# Side-chain swaps in a minibinder against a Eubacterium HD domain-containing protein

The target is an HD domain-containing protein from Eubacterium.

Target sequence: MEQSLLIHKAIVYATKAHAGQKRKASDVDYISHPMEVMEILALNNASINLRIAGILHDTVEDTQVTIEDIEKNFGSEVRTLVASHTEDKSKTWHERKQHTVDFLKTATLEEKLLALADLIANARSILYDMDILGDDVWSRFKATKEEEEWYYNGILDSVKEFKTDEKYEKLYKEAEKLCSKIFE

Starting binder sequence: MSEEDRAEIARLEVRLRKLRAMARQVERLAADEDGGLSPEQYHEIMTMLFIALLKTAVRIQELRQR

Here is the predicted structure of the unmutated complex.
Amino acid sequence: MEQSLLIHKAIVYATKAHAGQKRKASDVDYISHPMEVMEILALNNASINLRIAGILHDTVEDTQVTIEDIEKNFGSEVRTLVASHTEDKSKTWHERKQHTVDFLKTATLEEKLLALADLIANARSILYDMDILGDDVWSRFKATKEEEEWYYNGILDSVKEFKTDEKYEKLYKEAEKLCSKIFE
Amino acid sequence: MSEEDRAEIARLEVRLRKLRAMARQVERLAADEDGGLSPEQYHEIMTMLFIALLKTAVRIQELRQR
């Protein structure tokens, strides 16, 4: 009961934060992306804090919300999870993605699962748009298709313990299949 | 898991796909400069879809654990 109210609070918070900001030209799935990340986490029985982090994971990156706001409203565990997805924008694309790949190798199970759910949601979005745009889908990205493939495979390698985890192996296999489809 | 539960999961999975498709379509409409959605309408619609998606996913997960 109380968990249901906290997740609803997170949903309202996230949609308000995102709706209050101009969409970035690079945003393909603005609010629908955190919706799908939350869906994947819920279907896989993620903790309440991890589901909330999925809902909020782009708010600091994309809106006026600060990491301190996240902690104030949702606590230190949610803060830690959201912070694990916050990039240093002073770095190049490759530096930021290399940092993420390296971080995930020693990240917690929940941080790895958030990254896997995020990857799946992004890959599904690309696949959906490929049905409409074909290869032109890649023109929306600052990085090349080959650079994106390197990054996605890097994440999969960094969380490869899921490949043999009875609880998450099906989810990992779905991620592999999606990557194969979008990068073929 | 009972046949009734399995059938309900299948119906909820269809609903989940429809909710995702609706959300994506609203998102594309909002991204269009002339899409006809105010920021307020966008916020309200996406909040409703987000909550519906959550309830559907939670119900599926609950049934799978029986």

All structures and outcomes here are model predictions, and none has been checked by experiment.

## Trial 1: P39D and L53I

In the binder's second helix, P39 grazes target A19, and L53 rests against target M35 and E39. The pair of swaps is predicted to be deleterious. D39 only brushes target G20, while I53 keeps the leucine's partners. Elsewhere, binder L54 loses target I11. Isoleucine's branch near the backbone may suit the helix less well, but either swap could be responsible. The starting sequence remains the working design.

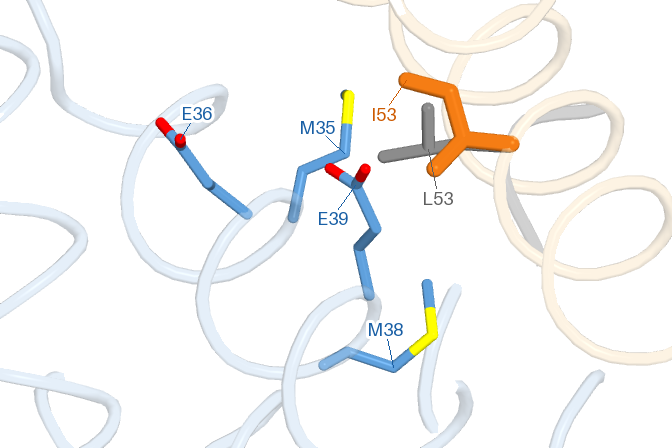
L53I beside target M35, E36, M38 and E39, with the old side chain in gray, the new one in orange and target residues in blue. These views use one predicted model apiece and draw its polar contacts as dashes; some don't hold up in repeat predictions, and the text doesn't count them.

## Trial 2: L49F

Binder L49, also in the second helix, makes only glancing contact with target M35. With phenylalanine there, the score is essentially unchanged. The ring does settle against M35, but the added nonpolar contact brings no evident benefit, and L49 stays.

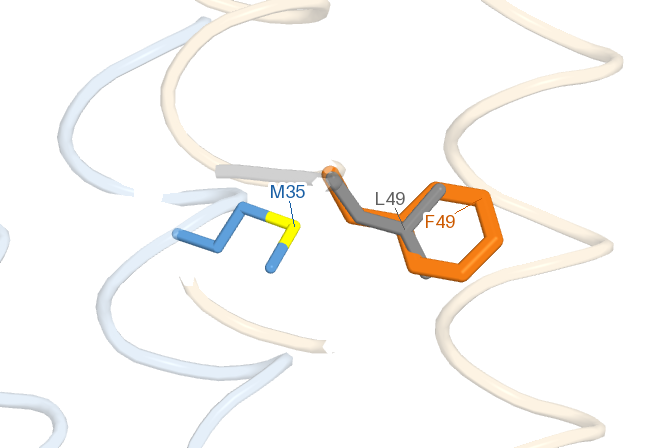
L49F with target M35.

## Trial 3: F50W and L53Y

Binder F50 sits in a largely hydrophobic patch formed by target I11, T15, I31, P34, M35, M38 and I55. Nearby, binder L53 touches target M35 and E39. Computed binding drops sharply when both are enlarged. The model cannot place this variant reliably, so its contacts are unknown. Crowding is a plausible cause, though it cannot be pinned on either ring. Both swaps are dropped.

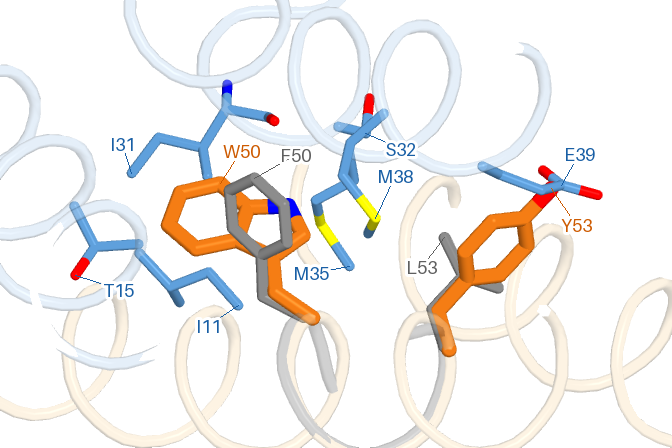
F50W and L53Y, laid onto the earlier design's pose, with target I11, T15, I31, M35, M38 and E39.

## Trial 4: E27R

E27, in the binder's first helix, forms a salt bridge with target R23, lies against target D29, Y30 and S32, and accepts hydrogen bonds from the backbone of target Y30 and I31. The arginine variant is far inferior by the score and has no trustworthy binding geometry. Backbone NH groups need an acceptor, which an arginine side chain cannot supply, and its positive charge may also be repelled by R23. E27 is retained.

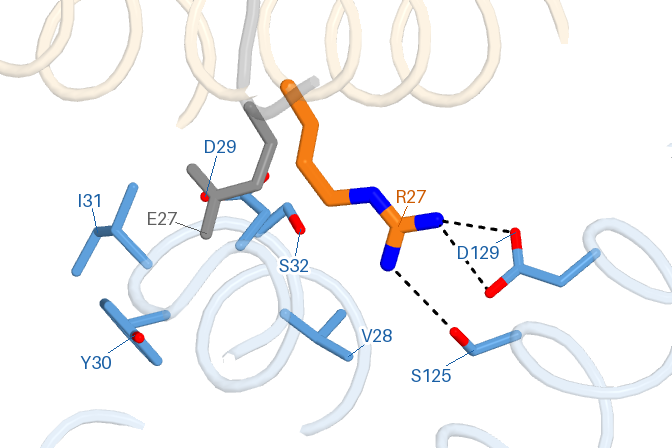
E27R with target V28, D29, Y30, I31 and S32.

## Trial 5: L54E

Binder L54 touches target I7, I11 and M38 from the second helix. Glutamate here is predicted to be beneficial. It gives up I11 but still reaches I7 and M38, and it forms a salt bridge with target R51. The position seems to reward a side chain that lies along nonpolar surface and ends in a polar group that can meet the arginine. L54E enters the working design.

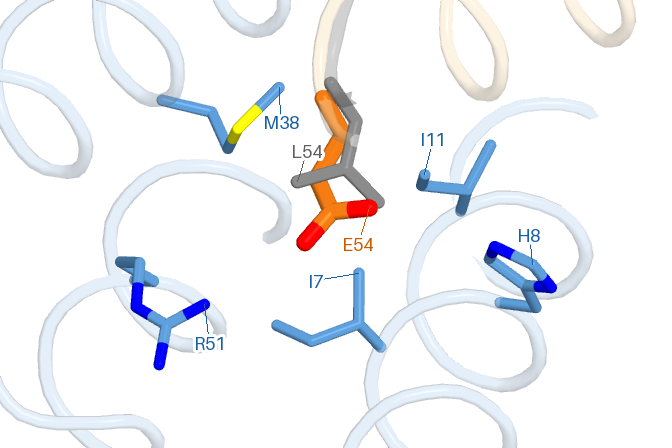
L54E with target I7, H8, I11, M38 and R51.

## Trial 6: I51L and E54Y

Binder I51 leans on target H8 and I11, while binder E54 touches target I7 and M38 and pairs with target R51. Computed binding goes up with the two swaps. L51 has the same partners as isoleucine. Y54 keeps I7 and M38, adds target A42, and both lies against R51 and hydrogen-bonds to it. A broad ring with a polar tip could explain the gain, although this trial alone cannot separate the swaps. Both are carried forward.

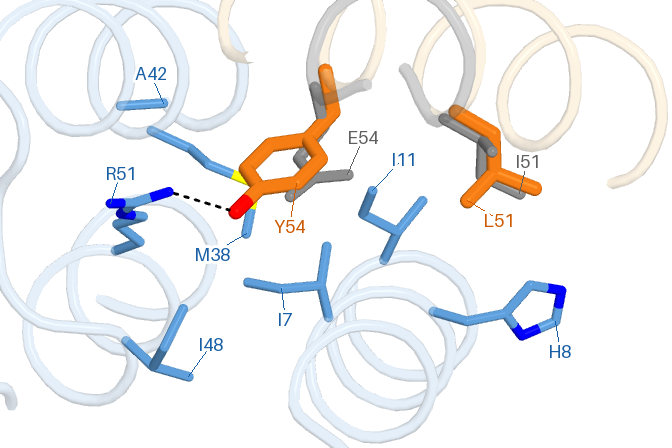
I51L and E54Y with target I7, H8, I11, M38, A42 and R51.

## Trial 7: E27F and F50L

In the working design, binder E27 pairs with target R23 and hydrogen-bonds to target I31 and S32. Binder F50 contacts target I11, T15, I31, S32 and M35. This combination is predicted to be strongly deleterious. F27 lies along the target from D27 to Y30, with the salt bridge and hydrogen bonds gone, whereas L50 keeps most of the old ring's partners. The lost polar bonds are the likelier cause, though L50 may contribute. Neither swap is kept.

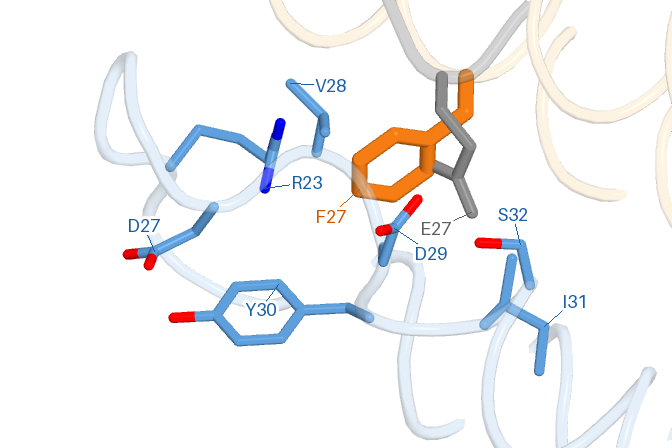
E27F with target R23, D27, V28, D29, Y30, I31 and S32.

## Trial 8: Y42H

Near the start of the binder's second helix, Y42 covers target A19, Y30 and I31. Histidine is predicted to be neutral. The smaller ring just skims A19 and I31, which suggests that the tyrosine's packing contributes little. The working design keeps Y42.

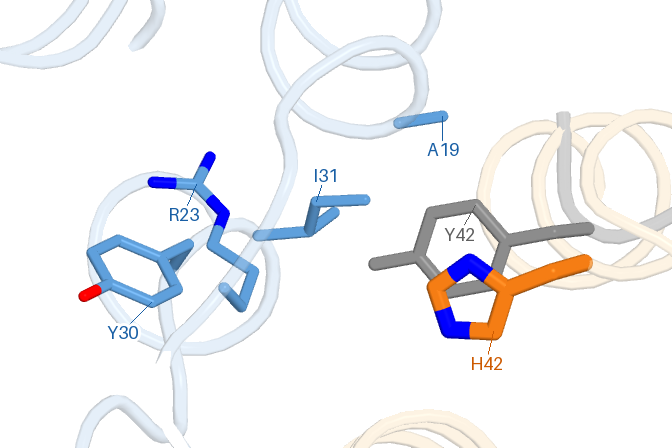
Y42H with target A19, R23, Y30 and I31.

## Trial 9: A23V

Binder A23, a helical turn before E27, makes faint contact with target S32. Valine proves inferior by the score. It presses against target S32 and M35, but binder E27 loses its salt bridge to target R23, and binder A31 loses touch with that arginine. The extra bulk may nudge the first helix out of position, and valine is also a poorer helix former. Alanine stays.

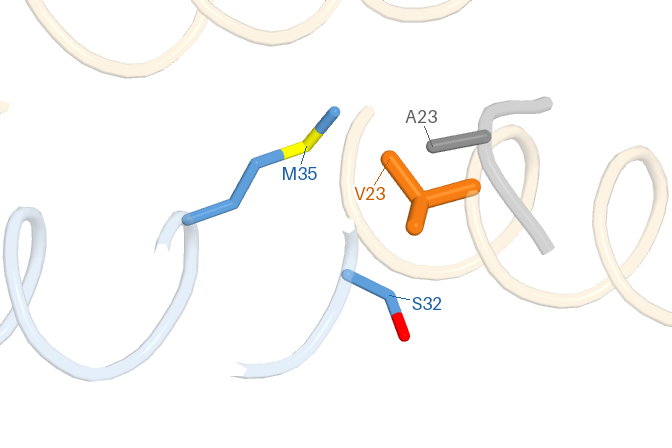
A23V with target S32 and M35.

## Trial 10: L51I

Binder L51 contacts target H8 and I11, and this swap restores the original isoleucine. Computed binding holds steady. The contacts are the same, so either isomer seems to serve. Because isoleucine does about as well beside Y54, the gain in trial 6 probably came from the tyrosine. L51 remains in the working design.

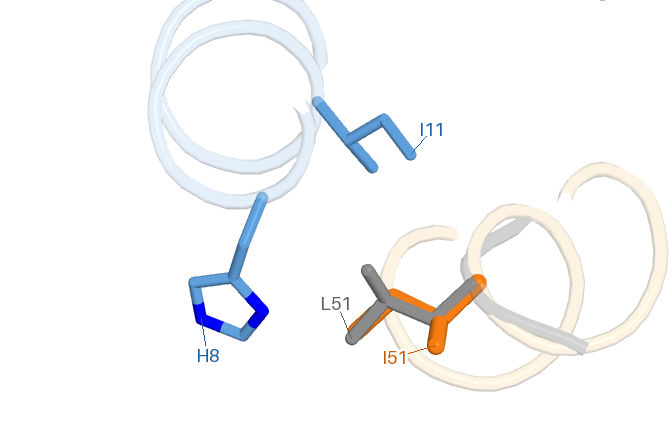
L51I with target H8 and I11.

## Trial 11: R20I and E27R

In the binder's first helix, R20 forms a salt bridge with target E39 while sitting near the like-charged target R124. Binder E27 engages target R23, I31 and S32. With both replaced, computed binding goes down. I20 touches target E36 but cannot pair with E39. R27 hydrogen-bonds to the backbone of target V28 and abandons the glutamate's polar partners. Either loss could matter, and the contacts do not explain why the drop is milder than for E27R alone in trial 4. The pair is discarded.

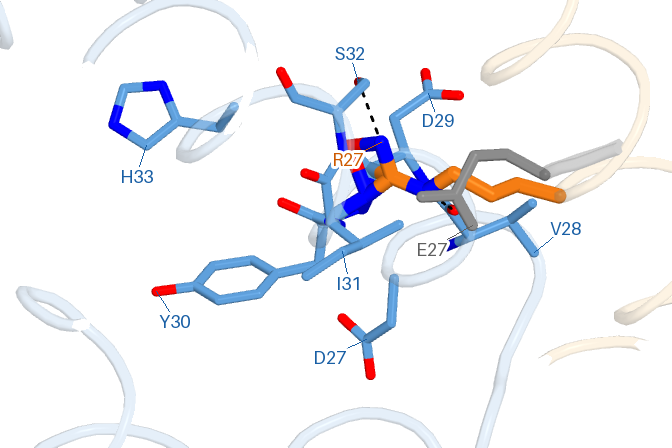
E27R with target V28, D29, Y30, I31 and S32.

## Trial 12: Q61V

Toward the binder's C-terminus, Q61 touches target L43 and N45. The swap to valine leaves the score about where it was. V61 keeps L43 and no longer reaches N45, so that contact appears dispensable. Q61 is retained.

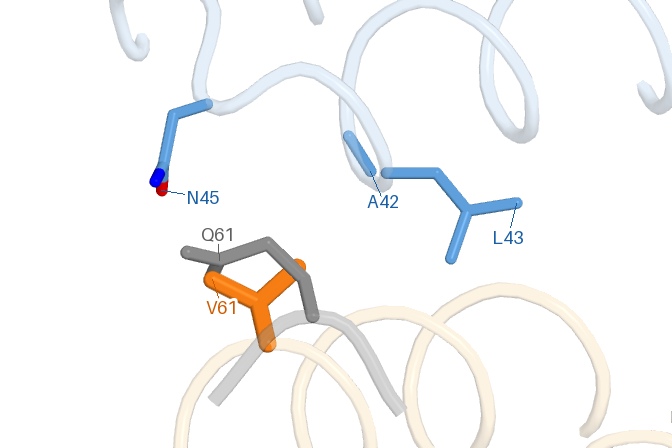
Q61V with target A42, L43 and N45.

## Trial 13: Y42V

Valine replaces the binder Y42 ring that lies over target A19, Y30 and I31. The predicted effect is neutral. Only a slight contact with I31 survives, and binder E27 loses its salt bridge to target R23. As with histidine, the ring's packing seems optional, and that salt bridge may be too. The working design is unchanged.

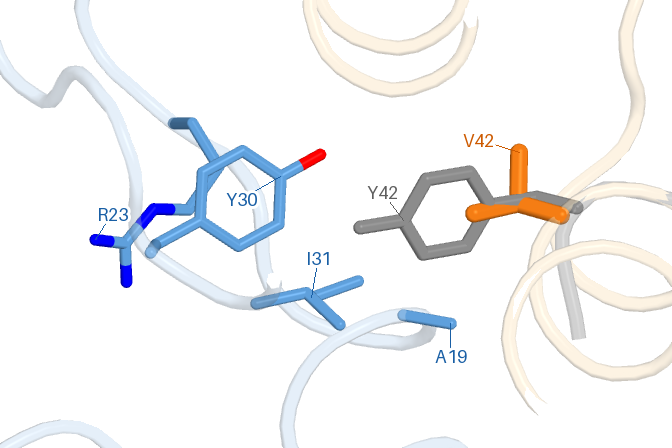
Y42V with target A19, R23, Y30 and I31.

## Trial 14: F50D

Binder F50 occupies the patch lined by target I11, T15, I31, S32 and M35. The aspartate variant is inferior by the score. D50 hydrogen-bonds to T15 and touches M35, but it leaves both isoleucines, and binder T47 loses its own bond to T15. A short, charged side chain probably pays for shedding water here while covering little of the nonpolar surface. F50 stays.

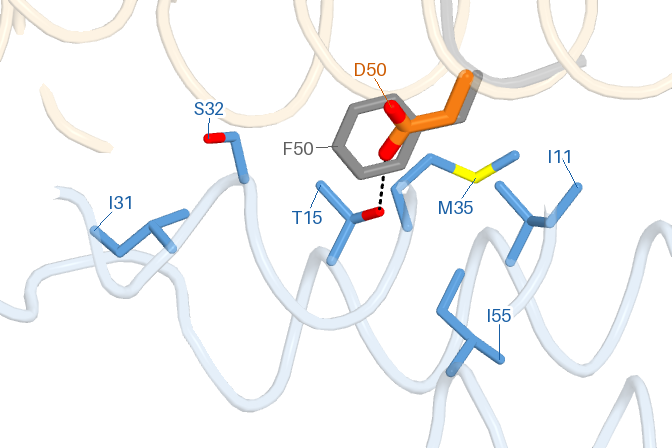
F50D with target I11, T15, I31, S32, M35 and I55.

## Trial 15: H43T

Binder H43, in the second helix, lies against target V12, T15 and K16 and hydrogen-bonds to T15. Threonine makes no appreciable difference to computed binding. It still touches T15 and K16, though V12 and the hydrogen bond are lost. The site appears to tolerate a smaller polar residue, and the swap is not adopted.

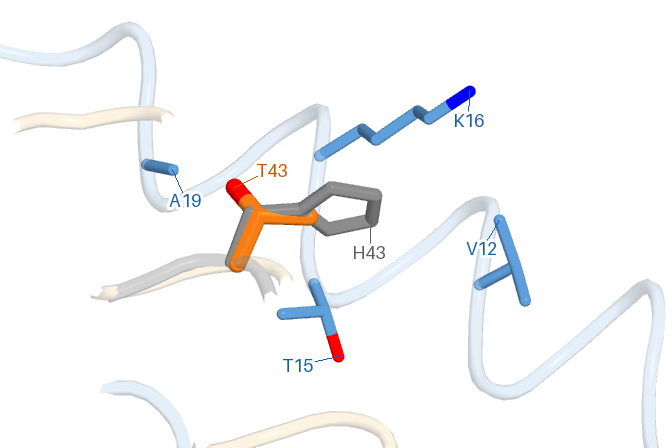
H43T with target V12, T15, K16 and A19.

## Trial 16: E27D and H43Q

Binder E27 has its salt bridge to target R23 and hydrogen bonds to target I31 and S32. Binder H43 touches target V12, T15 and K16. The double swap is superior by the score.

D27 gives up the salt bridge and sits near the like-charged target D29. However, it hydrogen-bonds to the backbone of target Y30, I31 and S32, as well as to the S32 side chain. Q43 lies against target T15, K16 and A19, and binder R28 gains a salt bridge to D29 and contact with target Y128. The shorter acid may fit the backbone NH groups more closely, but neither swap is tried alone, so the credit stays with the pair. Both join the working design.

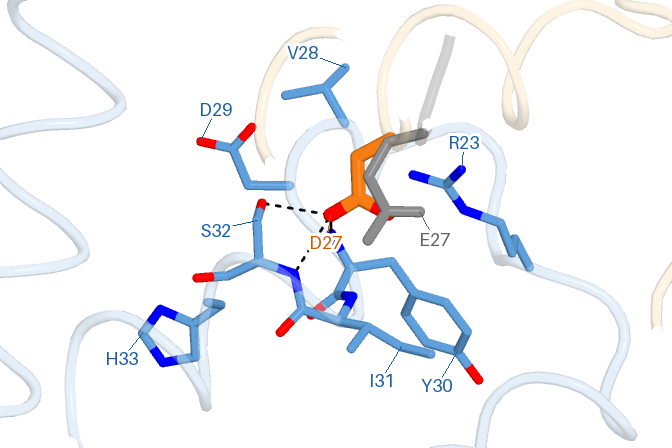
E27D with target R23, D29, Y30, I31 and S32.

## Trial 17: F50M

Binder F50 now contacts target I11, T15, I31, P34, M35, M38 and I55. Methionine is predicted to be neutral. It keeps I11, M35, M38 and I55 while letting the others go. Set beside the aspartate result, this suggests that the patch needs a sizeable hydrophobic side chain, which need not be aromatic. F50 is kept.

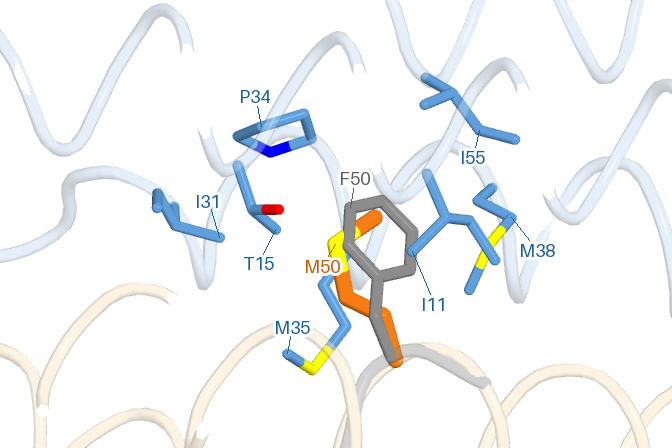
F50M with target I11, T15, I31, P34, M35, M38 and I55.

## Trial 18: F50M and Y54E

Binder F50 fills the same hydrophobic patch, and binder Y54 touches target I7, M38 and A42 and hydrogen-bonds to target R51. The variant scores about level with the working design. M50 behaves as in trial 17, while E54 loses A42 and restores the salt bridge to R51. Both glutamate and tyrosine seem able to engage this arginine, and tyrosine's earlier advantage may depend on the surrounding sequence. Neither swap is carried forward.

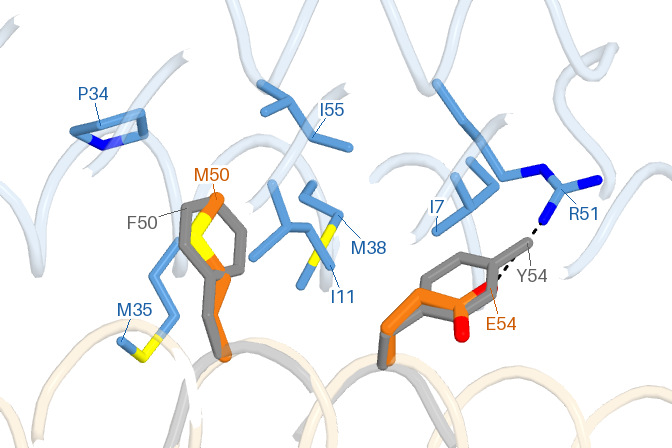
F50M and Y54E with target I7, I11, M35, M38, R51 and I55.

## The resulting design

The best design is the one from trial 16, which differs from the start by E27D, H43Q, I51L and L54Y. It is far superior to the starting binder by the score, and its interface is predicted with confidence.

Final binder sequence: MSEEDRAEIARLEVRLRKLRAMARQVDRLAADEDGGLSPEQYQEIMTMLFLALYKTAVRIQELRQR

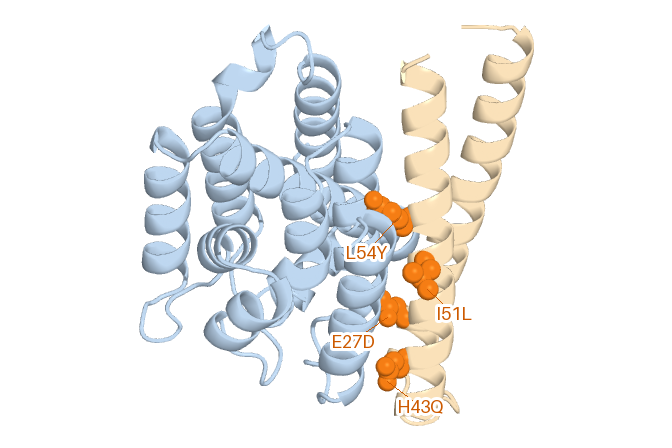
The whole final complex, with the target in pale blue, the binder in pale orange and the side chains that differ from the start as orange spheres.

## What this target wants from a binder

The predictions favor a short acidic side chain at binder position 27, where it can accept hydrogen bonds from the target backbone at Y30 to S32. Aspartate, introduced together with Q43, does best even without a salt bridge to target R23. Around it, binder R20, R24 and R28 pair with the target's acidic D29, E36, E39 and D129, although their individual contributions are not isolated.

On the binder's second helix, the predictions favor a large hydrophobic residue at position 50, either phenylalanine or methionine, against target I11, M35, M38 and I55. Position 54 does best with tyrosine or glutamate, each of which lies along target I7 and M38 and offers a polar tip to target R51. Leucine and isoleucine serve equally at binder position 51, and positions 42, 43, 49 and 61 tolerate the alternatives tried.

The swaps to avoid, by these predictions, are arginine at binder position 27, aspartate at 50 and valine in place of the small A23. The pairs F50W with L53Y, E27F with F50L, and P39D with L53I are also disfavored, with the blame unresolved within each pair.